# Design review: a minibinder against a Mesorhizobium CENP-V/GFA domain-containing protein

Target, the CENP-V/GFA domain-containing protein from Mesorhizobium (possibly a single domain of it): MTVHSGGCHCGNIRLSFSTALDPAALEIRACQCSFCIRHGSRAAADPNGRLVVSVADRERLQVYRFGLRTADYLVCRDCGVYVAAIAGEGSDATAVVIVNALDDRERFSREPIAVRFDAETREQRLARRRRNWMPVEIQGI

Starting design, an 87-residue minibinder: NKYEKFLEEAEERAREVKEEAGGDEDAFRRYLSNQENRDELGDALIEIMEKYGVDAADLSKVIEIAKEKGMSEVFLDLLKYLRDDEQ

Predicted complex (target, then binder):
């Protein structure tokens, strides 16, 4: 297990991504929806890994929702950096990490796969996340 | 068809909210820039989608029909906002 640190630009939101996978081998997805494309975001998850999100000041965390509002998009209210998406609740919550926000982002070197999910039903979307996203814990909220 | 029925009811609901927000497109756009307001109307539109059996997968077709009918740009933007696929 290697721990990859990261967060938003101002430090309000910190990330700890734990994975046994080589960063150079980890699949990276570039979602093409209008939110993600504006960020140029690259998302990754290891279903056997773990993400910890630590928030210093919860009042400066923006939890953004759009579409069918089945996921929470975590953006720093002060510096505007998008760091993670989270679906589900409690111990069943799962996430992707935005590789752009990791300190060693250059090690995650696979060519991003452009992905579109506009053909999924709501149920297909939820099932895909249960298979592909990773366990997440949020601290400081 | 179900898409036209959805659009008729969805546009009527959006028009009612627009009138409450001030009646012009700028007032409506400003109203929808607030997430709580946008979520409330979004929930209402999702309910109407369920009523007529319109799924997220259908929204591209719905948007094309709405464009052909000359529906307002703010309403079209709202439909595109709902269509945005979550990763």
């Amino acid at each position: 297990m290697t721990v990859h640190s990261g967060g938003c630009h101002c430090g309000n939101i910190r990330l700890s991504f734990s994975t046994a996978l080589d960063p150079a081998a980890l699949e990276i997805r570039a979602c093409q929806c209008s939110f993600c494309i504006r960020h140029g975001s690259r998302a990754a998850a290891d279903p056997n890994g773990r993400l910890v999100v630590s928030v210093a000041d919860r009042e400066r965390l923006q939890v953004y929702r759009f579409g069918l509002r089945t996921a929470d998009y975590l953006v720093c209210r002060d510096c505007g950096v998008y760091v993670a998406a989270i679906a589900g609740e409690g111990s069943d919550a799962t996430a992707v990490v935005i590789v752009n926000a990791l300190d060693d982002r250059e090690r995650f070197s696979r060519e991003p796969i452009a992905v579109r999910f506009d053909a999924e039903t709501r149920e297909q979307r939820l099932a895909r996340r249960r298979r592909n996203w990773m366990p997440v814990e949020i601290q400081g909220i | 068809n179900k898409y036209e029925k959805f659009l008729e009811e969805a546009e009527e609901r959006a028009r009612e909210v627009k009138e409450e927000a001030g009646g012009d497109e700028d007032a409506f756009r400003r109203y929808l820039s607030n997430q709580e307001n946008r979520d409330e109307l979004g929930d209402a539109l999702i309910e109407i989608m369920e009523k007529y059996g319109v799924d997220a997968a259908d929204l591209s077709k719905v948007i094309e029909i709405a464009k052909e009918k000359g529906m307002s740009e703010v309403f079209l933007d709202l439909l595109k906002y709902l269509r945005d696929d979550e990763q």

The site consists largely of two target loops. One runs from R65 to A71 and presents F66, L68 and R69. The other runs from R116 to T121 and leads into a helix bearing R122, R125, R128 and R129. Target C31, C33, S34, Y73 and Y82 lie nearby. The starting binder meets this surface with helix 3, loop residue D55, Y81 on helix 5, and an acidic tail from D84 to Q87.

All structures and binding effects here are model predictions, not experimental findings. Each round mutates the incumbent, the best design so far, and is judged against it. Mutations always refer to the binder.

## Round 1: D55F

The mutation is D55F, and predicted binding worsens. Binder D55 rests against target T121, whereas the phenylalanine variant cannot be placed with confidence. A bulky ring may fit this loop position poorly. The starting design stays.

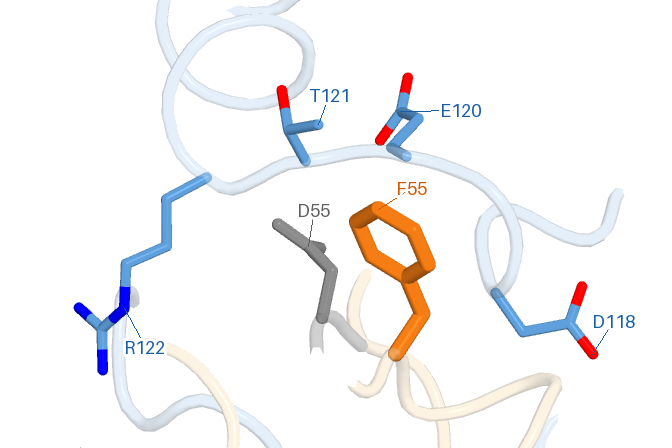
D55F with target D118, E120, T121 and R122, showing the old side chain in gray, the new one in orange and target residues in blue. In every panel, a dashed line is a polar contact in that particular model; a bond that most other predictions lack is treated as absent in the text.

## Round 2: D84N

D84N is evaluated for its effect on binding, and the computed call is neutral. In the binder's tail, D84 hydrogen-bonds to target S34 and lies against F66. Asparagine instead touches target L68 and hydrogen-bonds to R125 and the E120 backbone, while binder D85 moves to the target S34 backbone. The tail seems to absorb the lost charge by rearranging. The mutation is not kept.

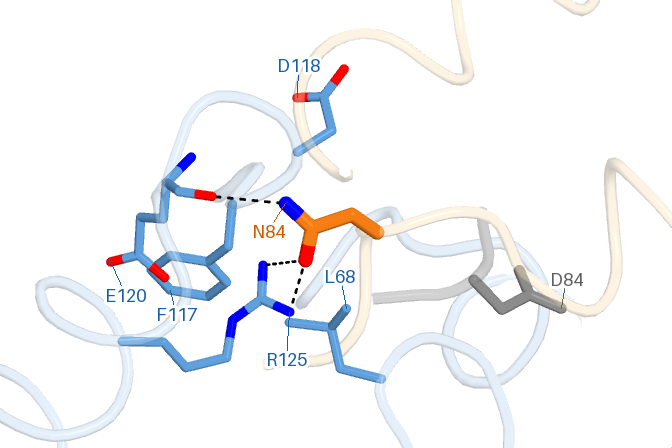
D84N with target L68, F117, D118, E120 and R125, the old binder laid onto the new pose.

## Round 3: D84T

For D84T, the predicted consequence for complex formation is a loss. No reliable pose emerges to show what replaces the contacts with target S34 and F66. Threonine branches close to the backbone and may hinder conformations open to aspartate and asparagine. D84 stays.

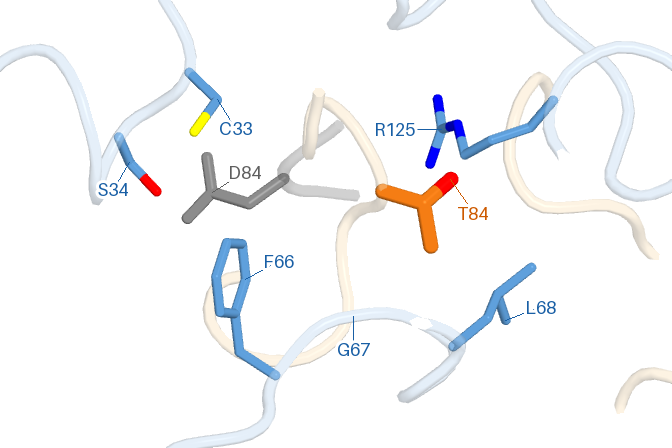
D84T with target C33, S34, F66, G67, L68 and R125.

## Round 4: L82V and E86D

The takeaway for L82V with E86D is that modelled binding deteriorates. Binder L82, on helix 5, only grazes target G67 and L68. Binder E86 hydrogen-bonds to the target backbone from L68 to A71 and forms a salt bridge with R129. Both side chains become shorter, but the variant has no dependable pose and neither mutation can be blamed alone. Both are dropped.

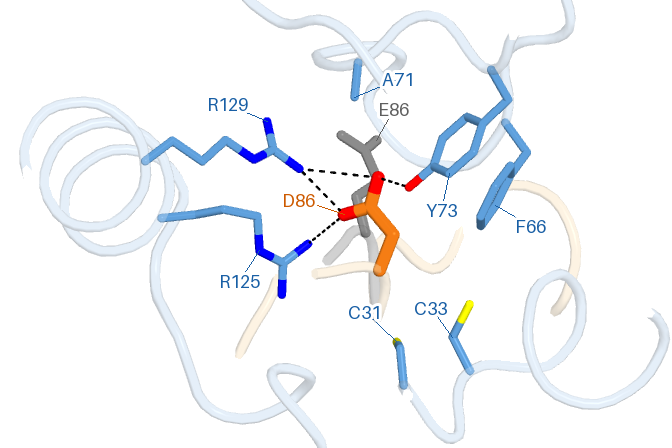
E86D with target C31, C33, F66, A71, Y73, R125 and R129.

## Round 5: D43E and D85T

D43E with D85T is flagged as probably indistinguishable from the incumbent in predicted binding. On helix 3, E43 preserves the salt bridge to target R69. In the tail, T85 still touches target F117 and D118, giving up hydrogen bonds to their backbone but removing a negative charge beside D118. These effects may cancel, and neither mutation is kept.

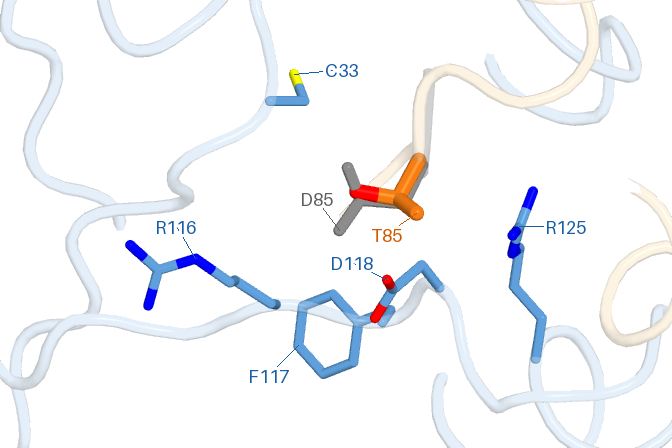
D85T with target C33, R116, F117, D118 and R125.

## Round 6: D84L

The mutation is D84L, and predicted binding worsens. Leucine cannot supply aspartate's side-chain hydrogen bond to target S34, and the variant's placement is uncertain. With asparagine tolerated and threonine disfavored, position 84 appears to prefer a polar group shaped like aspartate. The incumbent stands.

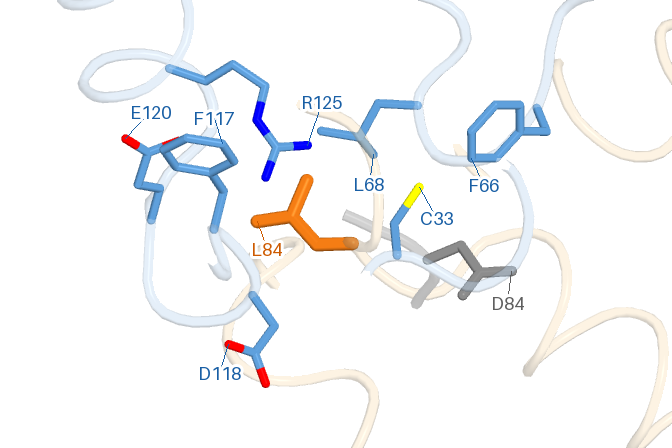
D84L with target C33, F66, L68, F117, D118, E120 and R125.

## Round 7: D43Y

D43Y is evaluated next, and the computed call on binding is favorable. The salt bridge to target R69 gives way to tyrosine packing, plausible because an aromatic ring can lie along an arginine. Elsewhere, binder Q35 gains a hydrogen bond to target Q62, the binder R38 backbone gains one to target R69, and binder L82 settles against target G67, although binder D85 leaves target F117. The benefit may come from this wider adjustment. D43Y enters the incumbent.

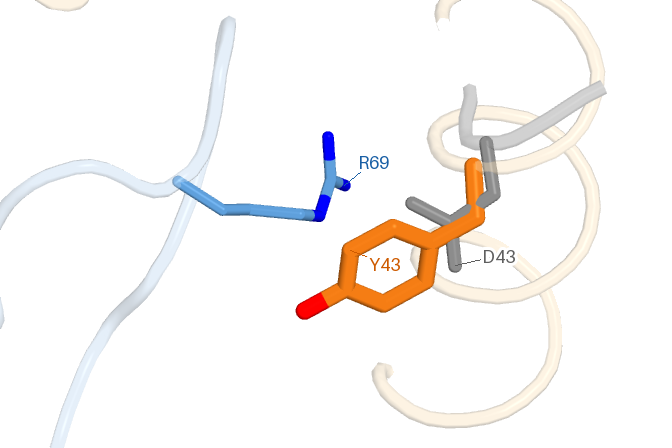
D43Y with target R69.

## Round 8: A56N and D84N

For A56N with D84N, the predicted consequence for binding is a large loss. Binder A56, on helix 4, lightly brushes target L68, D118, E120 to R122, and R125, while binder D84 engages target S34 and F66. The variant cannot be placed reliably. Since D84N alone is neutral in the starting design, crowding at position 56 is a reasonable but untested explanation. Neither mutation is kept.

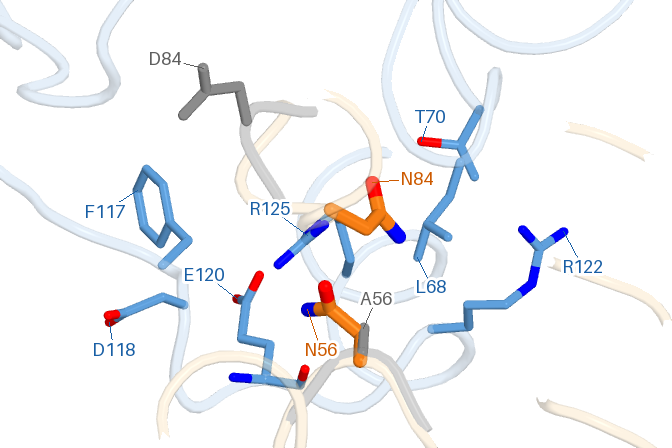
D84N and A56N with target L68, T70, F117, D118, E120, R122 and R125, the variant laid onto the earlier design's pose.

## Round 9: G42V

The takeaway for G42V is that modelled binding holds steady. On helix 3, glycine skims target R69, and valine only skims target G67. Binder Y43 gains a hydrogen bond to target R69 as the binder R38 backbone loses its own, part of an apparently even exchange. The incumbent is unchanged.

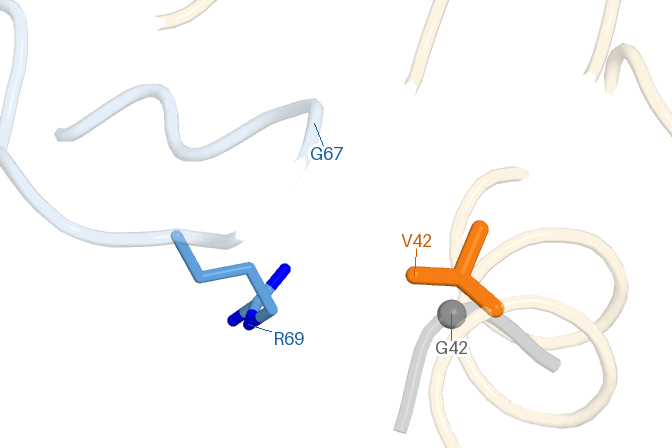
G42V with target G67 and R69.

## Round 10: E11R

E11R is flagged as probably level with the incumbent in predicted binding. This helix 1 position makes no lasting target contact with either charge, which may explain why the reversal matters little. It is not kept.

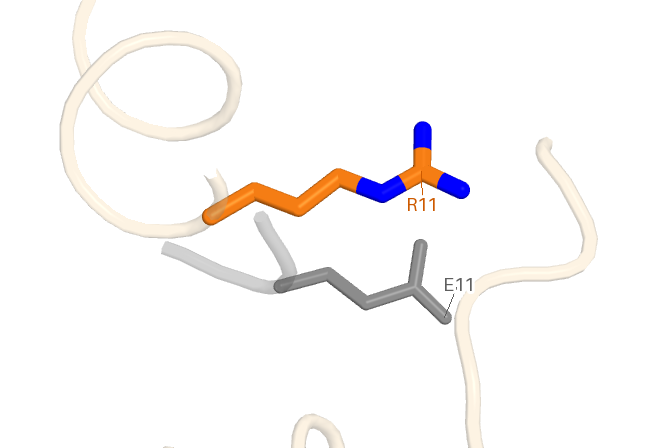
E11R, with no target residue close enough to draw.

## Round 11: G42V and E50D

The mutations are G42V and E50D, both on helix 3, and predicted binding improves. V42 again only skims target G67. Where E50 has no stable contact, the shorter D50 forms a salt bridge with target R122. Binder D55 also pairs with that arginine, and binder A57 closes against target E120. Because G42V alone is neutral on the same incumbent, E50D likely drives the gain, though it may need valine alongside. Both are carried forward.

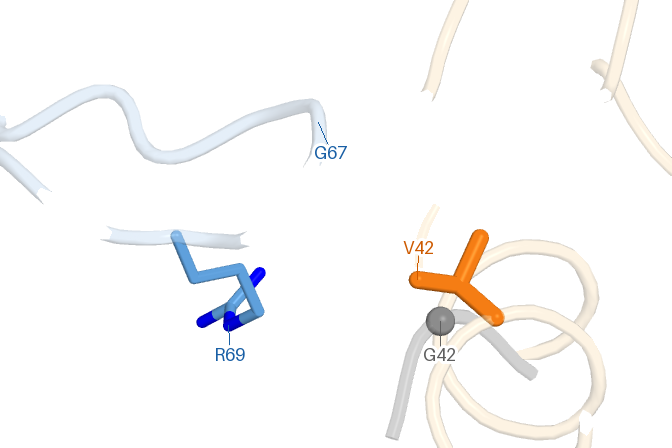
G42V with target G67 and R69.

## Round 12: R38Y and Y43D

R38Y and Y43D are evaluated together, and the computed call on binding is favorable. On helix 3, R38 has no persistent partner, whereas Y38 lies against target F66 and hydrogen-bonds to the G67 backbone. Position 43 trades tyrosine's packing and hydrogen bond with target R69 for the original salt bridge. A ring beside phenylalanine and an acid beside arginine both make chemical sense, but their contributions cannot be separated. Both enter the incumbent.

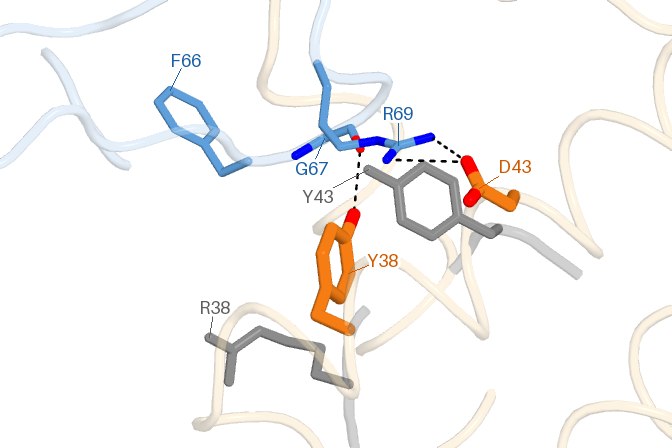
R38Y and Y43D with target F66, G67 and R69.

## Round 13: A56G

For A56G, the predicted consequence for complex formation is a large loss. Glycine gives up alanine's light touches on target T121, R122 and R125, and neighboring binder A57 loses its packing against target E120 and T121. Added flexibility may unsettle helix 4 where it meets this loop. A56 stays.

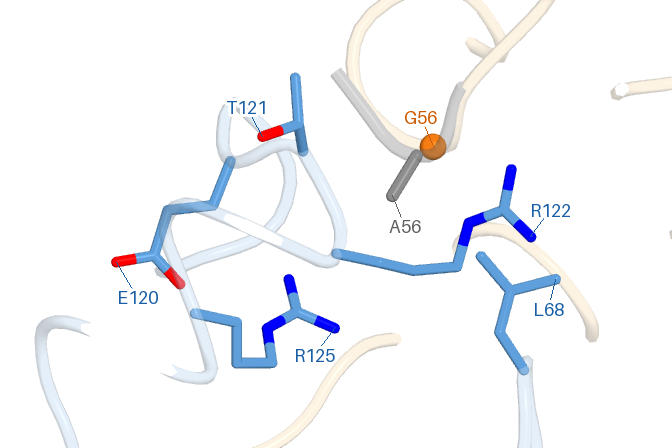
A56G with target L68, E120, T121, R122 and R125.

## Round 14: N34R

The takeaway for N34R is that modelled binding holds steady. Neither side chain at this binder loop position engages the target consistently. Binder Q35 and Y38 add packing against target R65 and G67 respectively, without evident benefit. The mutation is set aside.

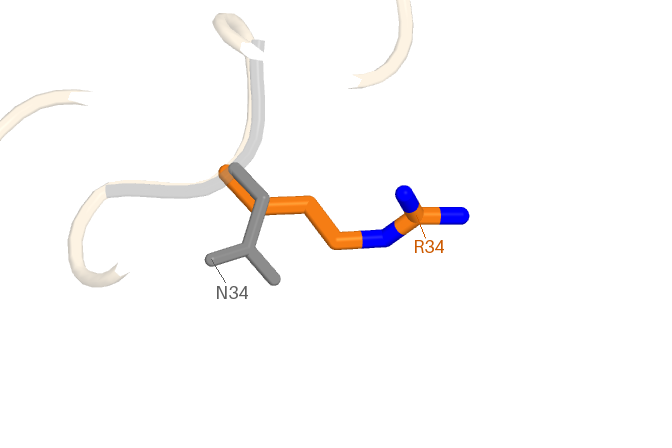
N34R, with no target residue close enough to draw.

## Round 15: E25D and N34R

E25D with N34R is flagged as probably indistinguishable from the incumbent in predicted binding. Position 25, on helix 2, and position 34 both lack stable target contacts before and after. Neither mutation is kept.

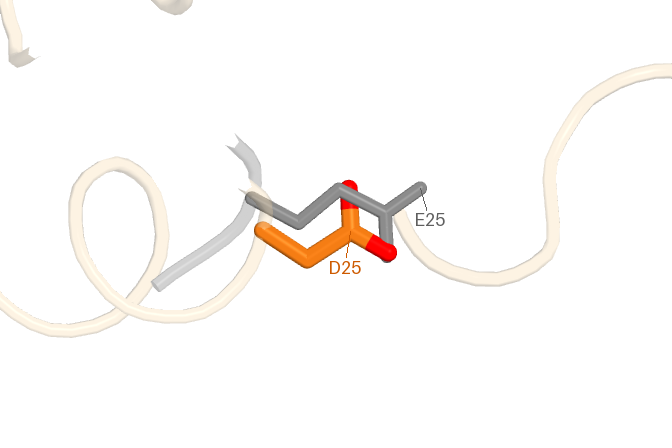
E25D, with no target residue close enough to draw.

## Round 16: E86D

The mutation is E86D, and predicted binding improves. By now binder E86 has left its starting location, forming a salt bridge with target R116 and a hydrogen bond to the F117 backbone. Aspartate keeps both and adds packing against R116 and a hydrogen bond to the target D118 backbone, despite the nearby like charge. Binder D84 also gains a salt bridge to target R116, while binder Q87 loses contact with target Y73 and V96.

The shorter acid seems to suit this location. The contrast with round 4 could reflect either the tail's different seating or the absence of L82V. E86D is carried forward.

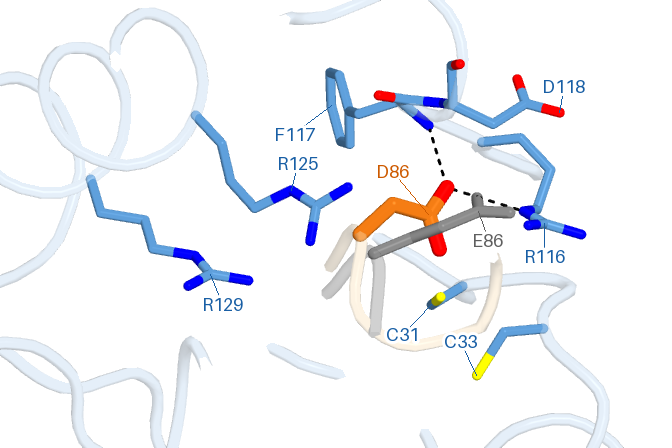
E86D with target C31, C33, R116, F117, D118, R125 and R129.

## Round 17: D55F and Q87V

D55F and Q87V are evaluated together, and the computed call on binding is strongly unfavorable. Binder D55 touches target T121 and holds R122 through a salt bridge and a hydrogen bond to its backbone. Terminal Q87 rests on target C31 and hydrogen-bonds to target Y82. Hydrophobic side chains cannot reproduce those polar bonds, and no trustworthy pose results. D55F is already unfavorable in round 1, but the share due to Q87V is unknown. Both are dropped.

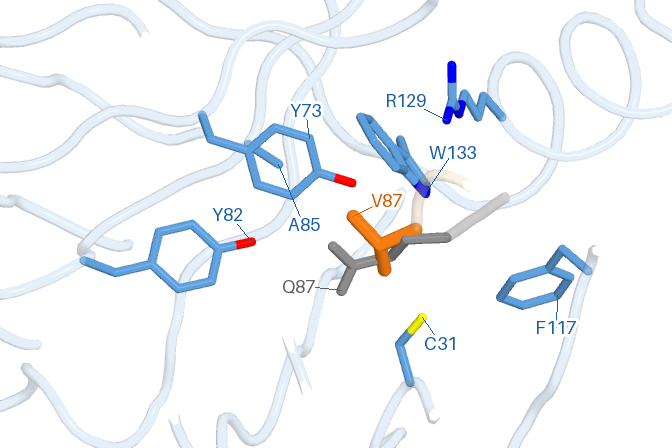
Q87V with target C31, Y73, Y82, A85, F117, R129 and W133.

## Round 18: I46Y

For I46Y, the predicted consequence for binding is a large loss. Like isoleucine, tyrosine at this helix 3 position lies against target L68, and it adds a hydrogen bond to that residue's backbone. However, binder D50 and D55 lose their salt bridges to target R122, suggesting that the larger ring displaces the neighboring interface. I46 stays.

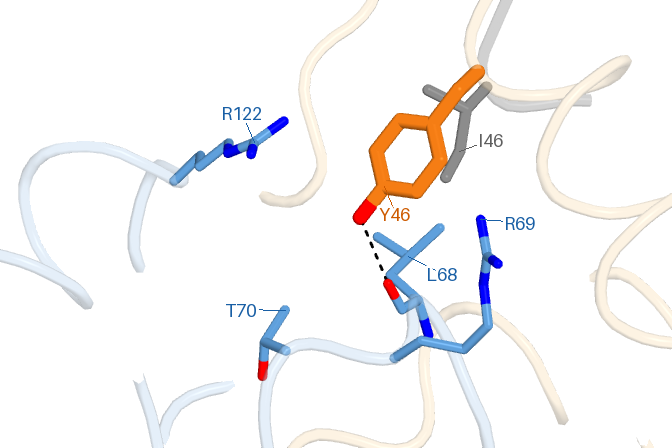
I46Y with target L68, R69, T70 and R122.

## Final design: R38Y, G42V, E50D and E86D

The best design is the incumbent from round 16, with position 43 back at aspartate. It is predicted to bind far better than the start, and its modelled interface is confident.

Final sequence: NKYEKFLEEAEERAREVKEEAGGDEDAFRRYLSNQENYDELVDALIEIMDKYGVDAADLSKVIEIAKEKGMSEVFLDLLKYLRDDDQ

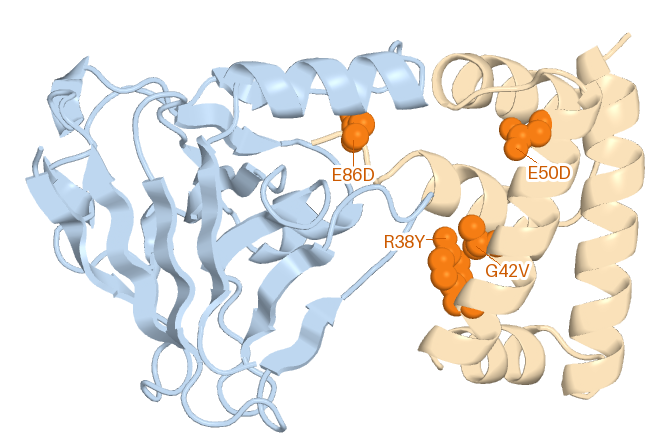
The final complex, with the target in pale blue, the binder in pale orange and side chains that differ from the start as orange spheres.

## What the target wants from a binder

The predictions favor short acids facing the target's arginines: binder D39 and D43 at R69, D50 and D55 at R122, D84 and D86 at R116, and D85 at R125. The tail also hydrogen-bonds to target loop backbones, with binder Q87 reaching target Y82. Its seating shifts between designs, so tail mutations need judging in their current context. Position 43 is permissive, accepting tyrosine as well as an acid.

Around target F66 and L68, the favored design offers nonpolar packing: binder Y38 and Y81 at the phenylalanine, and I46, M49 and L82 at the leucine. Small binder residues A56 and A57 sit against the target loop around E120.

The predictions argue against glycine at binder position 56, and possibly asparagine, as well as tyrosine at 46, phenylalanine at 55, and threonine or leucine at 84. The mutations tried at 11, 25 and 34, which lack steady target contacts, bring no predicted gain.